Target, an enterobacterial cysteine-rich CPCC domain-containing protein: MTVMTRRSALKIFSIYQVALLSKVDIDSLLFAEYNDKESGEPIMYESIYNDEVQDFLIDSHADVIFFGVSNEYLLSFLKKRFNCEFVILGDEPELNKCPCCGYLTLPQRGQYDVCPVCLWEDDGRSEEWIDSYSTANHSSLKDYRLLKLGEISKEDVFYRRGS

Starting binder, a 124-residue nanobody: QVQLQQSGGGLVQAGGSLRLSCAASGRTSNYYDDGWFRQAPGKEREFVGGITGVFGIRTYADSVRGRFTISRDDAKATVYLQMNSLKPEDTAVYYCATIKSISFVLREEDFDIWGQGTQVTVSS

Predicted structure:
């Protein structure tokens, strides 16, 4: 039984995801300008494989993109990759259910955070207002669901589903 | 509803500079990628450069790299295109565009909200 912190598990997952970036994604990132970690100012690197670019990509995935990834998913990922059982130290953040896709992805309701699963920009509405036009999403919740839910592969979702 | 209002542009001599602005209204978050495109008469619209929302990663077309700079003021919901060392072949109608995104990668073909366009003319 191997023990790992949640932060370390997220970094391992992020390294794996960055290593698997597609050729199209890599081509889009070549010669791009990145924000310097300390100053926030633009900086250009000639290679995506520069250590600073790699650190930026890994840390940004771990700290931002994968912030809400479930410990259950992380354990499954680690078991599959290392062929051993892990225990994760650290709690998942408390997240709210996205009204569109039902996954626990939103830090707070009604703050216009964007769900990483379906891209719903959360204006705080729920089932009672399913038909009302959402300015932030340029659609009703009902129509947004019809557009987006068919595009989600449940096997590719890293987040806990809400009850 | 997000709307984009462009300003700037005009006539300038070769070697000169211009700054284009694109102000968004109705945008409630910084989860938008912003792009600049241009279209010369008789040609297809082409990507000039862009900036990702959450991560601030900037990309440029080869023809403008080193001459054009993109910046964004999140408080004003405004993106800028600073065009330096202008050439006659930069003459075109310039468009800003935006799309909701949380990605590292800016997808040129996916922009869905467009500004009205502004003419840039570079005389020799």
């Amino acid at each position: 039984m191997t023990v790992m912190t949640r932060r370390s598990a997220l970094k391992i997952f992020s390294i794996y995801q960055v290593a698997l970036l597609s050729k199209v994604d890599i081509d889009s990132l070549l010669f791009a300008e990145y924000n310097d970690k300390e100053s926030g100012e633009p900086i250009m690197y000639e290679s995506i494989y520069n250590d600073e670019v790699q650190d930026f990509l890994i840390d940004s995935h771990a700290d931002v993109i994968f912030f809400g990834v479930s410990n259950e998913y992380l354990l499954s990922f680690l078991k599959k990759r290392f062929n051993c059982e892990f225990v994760i130290l650290g709690d998942e953040p408390e997240l709210n259910k996205c009204p569109c896709c039902g996954y626990l992805t939103l830090p707070q309701r009604g703050q216009y955070d964007v769900c990483p699963v379906c891209l719903w920009e959360d204006d705080g509405r729920s089932e009672e207002w399913i038909d009302s036009y959402s300015t932030a999403n340029h659609s009703s919740l009902k129509d947004y669901r019809l557009l987006k839910l068919g595009e989600i592969s449940k096997e590719d979702v890293f987040y806990r589903r809400g009850s | 509803q997000v709307q984009l209002q462009q300003s700037g542009g005009g006539l300038v001599q070769a070697g000169g500079s211009l700054r284009l602005s694109c102000a968004a209204s109705g945008r409630t978050s910084n989860y938008y990628d912003d792009g600049w495109f241009r279209q010369a008469p008789g040609k297809e619209r082409e990507f000039v450069g862009g900036i990702t929302g959450v991560f601030g990663i900037r990309t440029y077309a080869d023809s403008v790299r080193g001459r054009f700079t993109i910046s964004r003021d999140d408080a004003k919901a405004t993106v800028y295109l600073q065009m330096n060392s202008l050439k006659p072949e930069d003459t075109a109608v310039y468009y800003c565009a935006t799309i909701k995104s949380i990605s590292f990668v800016l997808r040129e073909e996916d922009f869905d909200i467009w500004g009205q366009g502004t003419q840039v003319t570079v005389s020799s």

The site had two main parts. The nanobody's CDR2 and part of CDR3 met a largely helical face carrying target Phe56, Leu57, Ser60, His61, Val64 and Ile65, with Asp25 and the loop residue Glu33 nearby. CDR1 and the start of CDR3 met strands bearing target Tyr112, Val114, Leu119 and Glu121.

Every structure and effect described here was computed rather than measured. Numbering is sequential along each chain, not an antibody scheme. Each variant was built on, and compared with, the best design so far, called the reference.

## Variant 1: positions 55 and 57

Grafting Phe55Trp and Ile57Phe onto the reference loosened its predicted grip on the target. In CDR2, Phe55 had rested against target Phe56, Ser60, Val64 and Ile65, and Ile57 against Tyr34 and Phe56. Both edits added bulk, which may have crowded this face, but the variant had no reliable pose to confirm that.

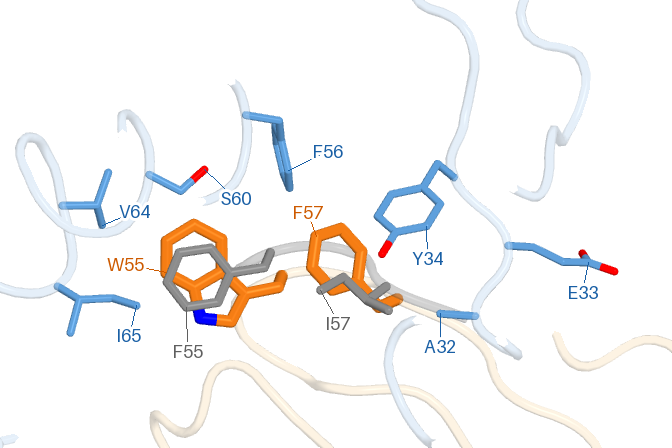
Phe55Trp and Ile57Phe near target Tyr34, Phe56 and Val64, with old side chains gray, new ones orange and target residues blue. Throughout, dashed lines are the polar contacts of just the one model drawn; the text counts only contacts that most of the models share.

## Variant 2: position 55

Phe55Trp alone was predicted to bind more weakly than the reference. Its placement was again uncertain. Tryptophan kept the aromatic character, so its larger double ring may have been a poor fit against the target helix.

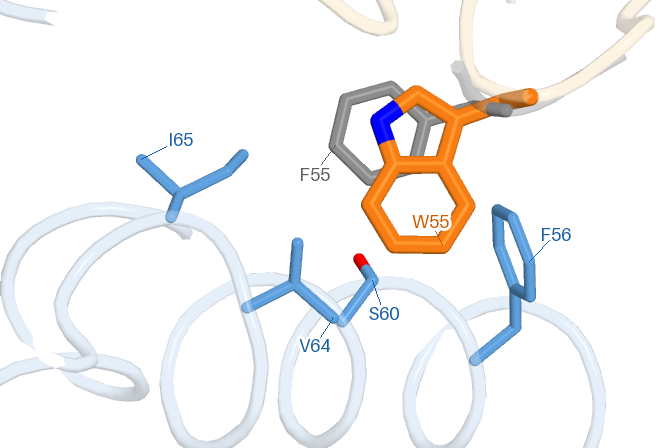
Phe55Trp beside target Phe56, Ser60, Val64 and Ile65.

## Variant 3: positions 31 and 58

The Tyr31His and Arg58Asp variant was expected to bind far less tightly than the reference. Tyr31 in CDR1 had touched target Val114. Arg58 in CDR2 had made a salt bridge and a backbone hydrogen bond with target Glu33, plus a hydrogen bond to Asn35. No dependable pose emerged. An aspartate facing Glu33 could have turned attraction into repulsion, though the histidine may also have contributed.

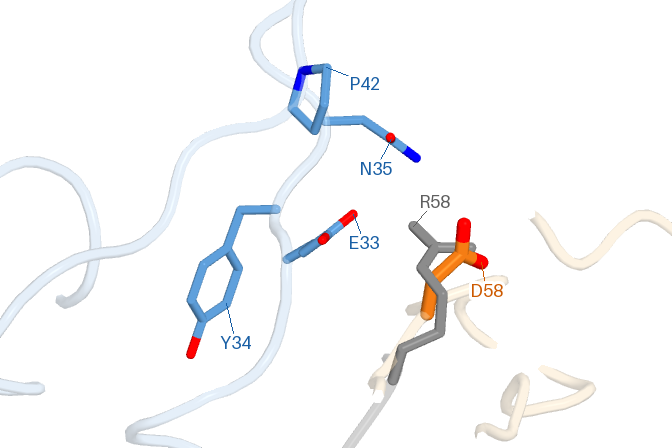
Arg58Asp near target Glu33, Tyr34 and Asn35.

## Variant 4: position 31

Tyr31Phe registered as roughly neutral for predicted affinity, and the reference stayed as it was. Phenylalanine lay against target Val114 as tyrosine had, suggesting that the hydroxyl added little in this design.

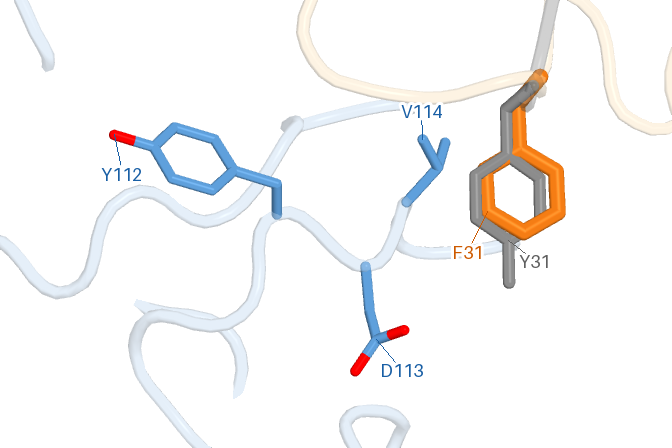
Tyr31Phe beside target Tyr112, Asp113 and Val114.

## Variant 5: position 31

Predicted affinity following Tyr31Gly turned out lower. The binder could not be placed with confidence. Glycine removed the ring that had covered target Val114 and may also have made CDR1 more flexible.

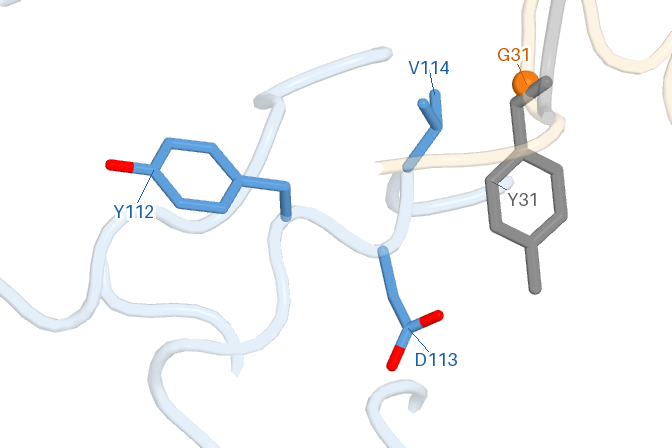
Tyr31Gly beside target Tyr112, Asp113 and Val114.

## Variant 6: position 104

Introduced into CDR3, Phe104Arg compromised the modelled affinity. Phe104 had nestled among target Phe56, Leu57, Ser60, His61 and Ile65. The new pose was unresolved, but burying a charge in such mostly nonpolar surroundings would plausibly have been costly.

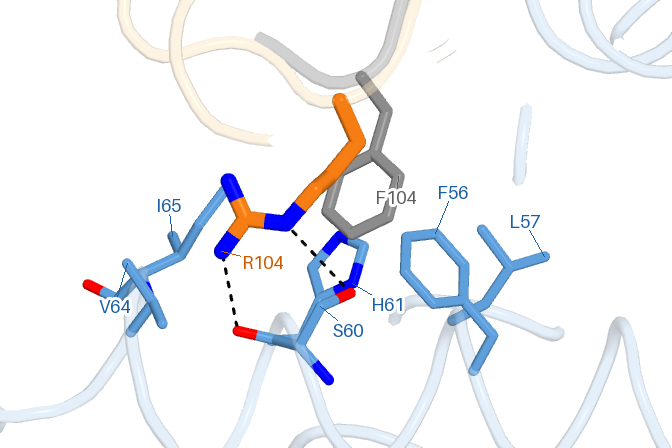
Phe104Arg among target Phe56, Leu57, His61 and Ile65.

## Variant 7: positions 28 and 57

Adding Thr28Ser and Ile57Asp greatly loosened the predicted grip. Thr28 in CDR1 had touched target Tyr112 and hydrogen-bonded to Glu121. Serine kept a hydroxyl, whereas aspartate put a charge where Ile57 had met target Tyr34 and Phe56, close to acidic Glu33. That made aspartate the likelier cause, though the edits were not separated and no trustworthy pose resulted.

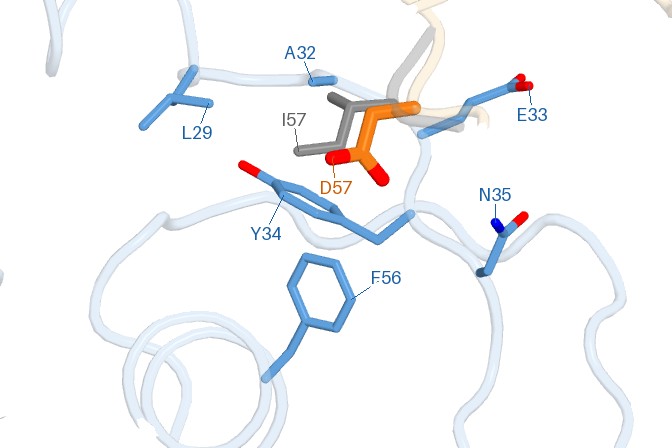
Ile57Asp, with the variant laid onto the earlier design's pose, near target Glu33, Tyr34 and Phe56.

## Variant 8: positions 31 and 55

Against the reference, Tyr31Phe with Phe55Lys came out weaker in predicted binding. Because Tyr31Phe alone had been neutral, suspicion fell on the lysine. Its charged tip probably suited target Phe56, Val64 and Ile65 poorly, although its position remained uncertain.

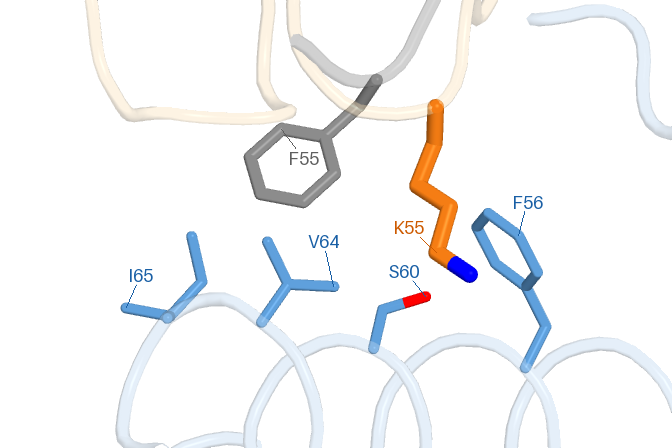
Phe55Lys beside target Phe56, Ser60, Val64 and Ile65.

## Variant 9: position 104

The Phe104Ile variant was expected to bind more tightly, and it became the reference. Isoleucine kept the contacts with target Phe56, Leu57 and His61 but gave up Ser60 and Ile65. The gain therefore did not come from touching more residues. A compact, branched hydrophobe may simply have fitted better than the ring.

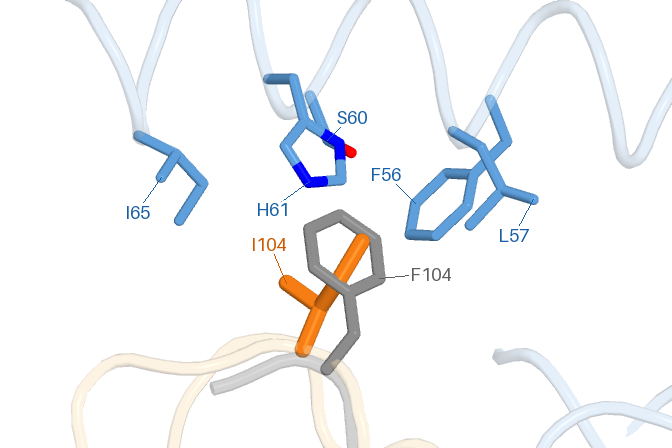
Phe104Ile among target Phe56, Leu57, His61 and Ile65.

## Variant 10: positions 58 and 104

Arg58Asp with Ile104Leu registered as a large predicted loss of affinity. Arg58 had been hydrogen-bonded to target Glu33 and Asn35, and Ile104 had sat against Phe56, Leu57 and His61. Neither replacement could be placed reliably. Leucine was the milder edit, and both variants carrying Asp58 had now fared very poorly, consistent with repulsion from Glu33 but not proof of it.

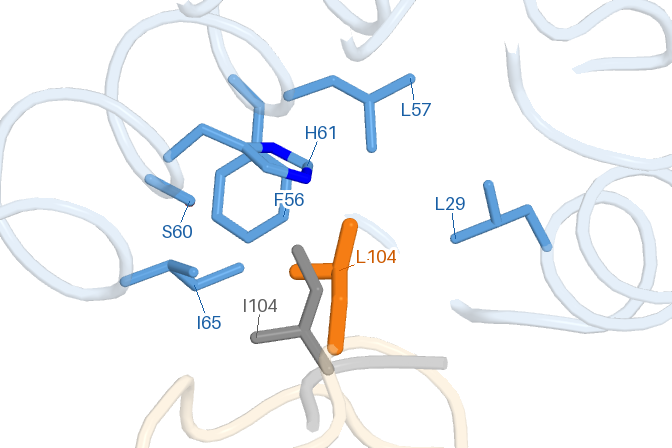
Ile104Leu near target Phe56, Leu57 and His61.

## Variant 11: position 57

Modelled affinity following Ile57Arg turned out lower. Arginine still lay against target Tyr34 and Phe56, and binder Thr59, Tyr60 and Asp62 gained contacts with target Phe31. Hydrogen bonds from binder Arg58 to target Asn35 and from Thr59 to the Ser28 backbone disappeared. These trades did not clearly explain the loss, though a long, charged side chain may have suited the aromatic patch poorly.

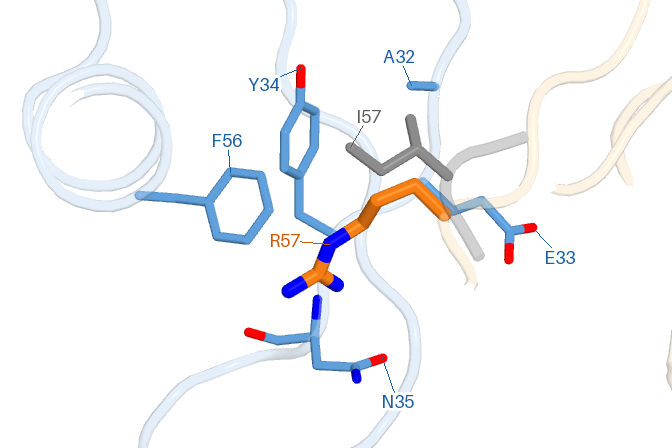
Ile57Arg near target Glu33, Tyr34 and Phe56.

## Variant 12: position 28

Introduced into CDR1, Thr28Lys improved the predicted affinity and was carried forward with Ile104. Lysine kept the contact with target Tyr112 but lost threonine's contact with Ala136 and its hydrogen bond to Glu121. Binder Ser29 also lost a backbone hydrogen bond to Glu121, while Tyr32 gained a hydrogen bond there and Tyr31 gained one, plus packing, with target Asp113. The benefit may have come from this resettling of the loop or from positive charge near an acidic patch, though Lys28 formed no salt bridge.

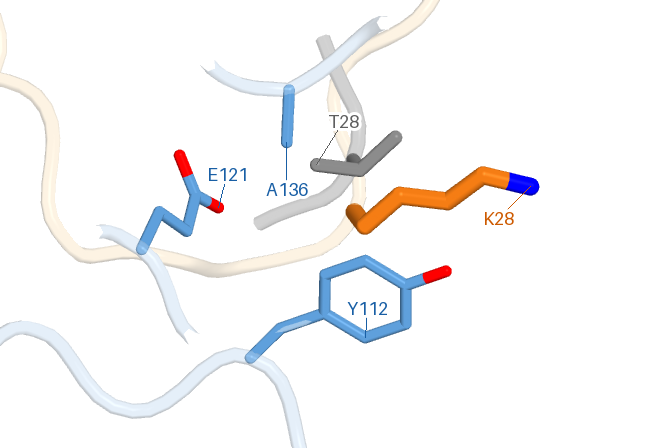
Thr28Lys near target Tyr112, Glu121 and Ala136.

## Variant 13: positions 55 and 57

Grafting Phe55Met and Ile57Val onto the reference strengthened its predicted grip, and both edits were kept. Methionine held on to target Phe56, Ser60 and Val64 but not Ile65, and valine retained Phe56 but not Tyr34. Binder Arg58 and Thr59 lost their hydrogen bonds to target Asn35 and Ser28. Binder Ser29 gained a hydrogen bond to the target Tyr112 backbone and now bonded Glu121 through its own backbone instead of its side chain. Slimmer nonpolar residues may have let the binder seat better, but neither edit was tested alone.

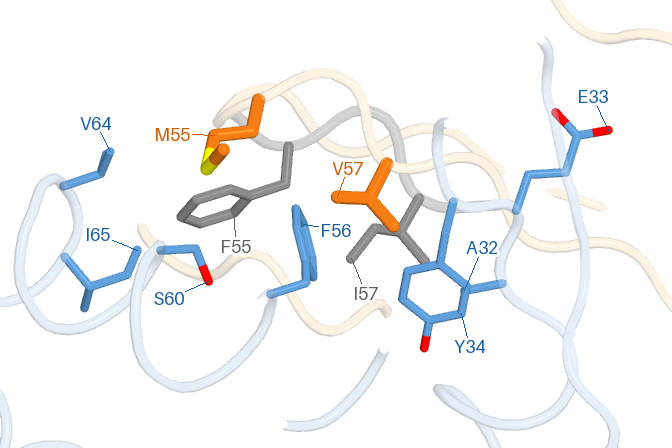
Phe55Met and Ile57Val near target Tyr34, Phe56, Ser60 and Val64.

## Variant 14: positions 31 and 102

Against the reference, Tyr31Pro with Ile102Val was far weaker in predicted binding. Tyr31 had covered target Asp113 and Val114, and Ile102 in CDR3 had covered Val114, Pro116 and Leu119. No convincing pose remained. Both edits trimmed side chains around Val114, and proline may also have distorted CDR1, so their shares of the loss were unclear.

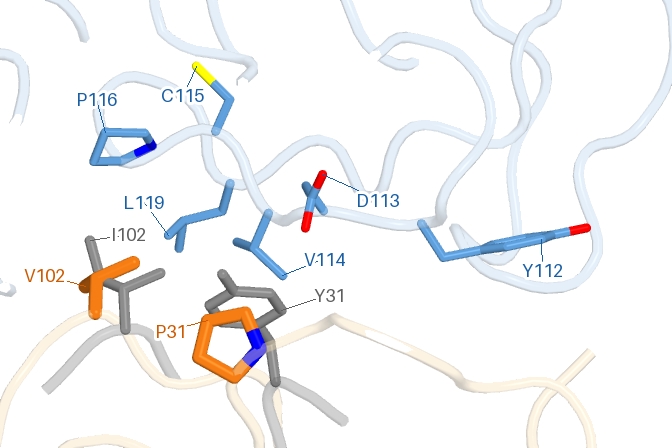
Tyr31Pro and Ile102Val near target Asp113, Val114, Pro116 and Leu119.

## Variant 15: positions 102 and 103

The Ile102Trp and Ser103Val variant was expected to bind less tightly than the reference. Tryptophan kept target Val114 and Pro116, reached Ile65 and hydrogen-bonded to the Val114 backbone, but lost Leu119. Ser103 had only grazed target Ile65, and valine made no lasting contact. Binder Val54 and Ile104 gained contacts with target Ile65 and Ser60, while Lys100 left Val114 and Thr59 left Phe31. The large ring may have displaced its neighbors, though the valine could not be ruled out.

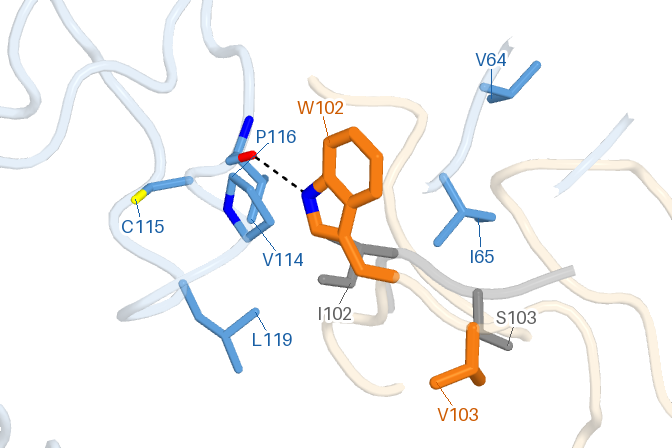
Ile102Trp and Ser103Val near target Ile65, Val114, Pro116 and Leu119.

## The resulting design

The best design was variant 13, carrying Thr28Lys, Phe55Met, Ile57Val and Phe104Ile: QVQLQQSGGGLVQAGGSLRLSCAASGRKSNYYDDGWFRQAPGKEREFVGGITGVMGVRTYADSVRGRFTISRDDAKATVYLQMNSLKPEDTAVYYCATIKSISIVLREEDFDIWGQGTQVTVSS

It was predicted to bind far better than the starting nanobody, with moderate confidence in the modelled interface.

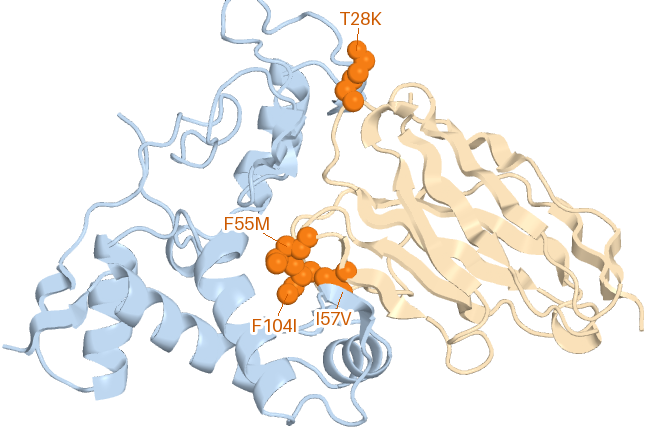
The final complex, with the target pale blue, the binder pale orange and side chains that differ from the start shown as orange spheres.

## What the target wants

On the helical face, the predictions favored moderately sized nonpolar side chains. These were Ile104, which ended up against target His61 and Ile65, and the pair Met55 and Val57 around target Phe56. Variants with a charge at any of these positions, or with tryptophan at 55, fared worse.

On the strands, they favored lysine at 28 beside target Tyr112 and an aromatic ring at 31 over Val114. Ile102, spanning target Val114, Pro116 and Leu119, was best left in place, although its replacements were only tried alongside other edits. Glycine at 31 was disfavored, as were the pairs containing histidine or proline there.

The favored design also met the target's acidic residues with basic ones: Arg58 beside Glu33, and Lys100 and Arg107 in salt bridges with Glu121 and Asp25. Those last two binder positions, and Ser29 and Tyr32, which hydrogen-bonded to Glu121, were never edited. Every variant with aspartate at 57 or 58 suffered a large predicted loss, so the predictions favored keeping negative charge off that stretch of CDR2.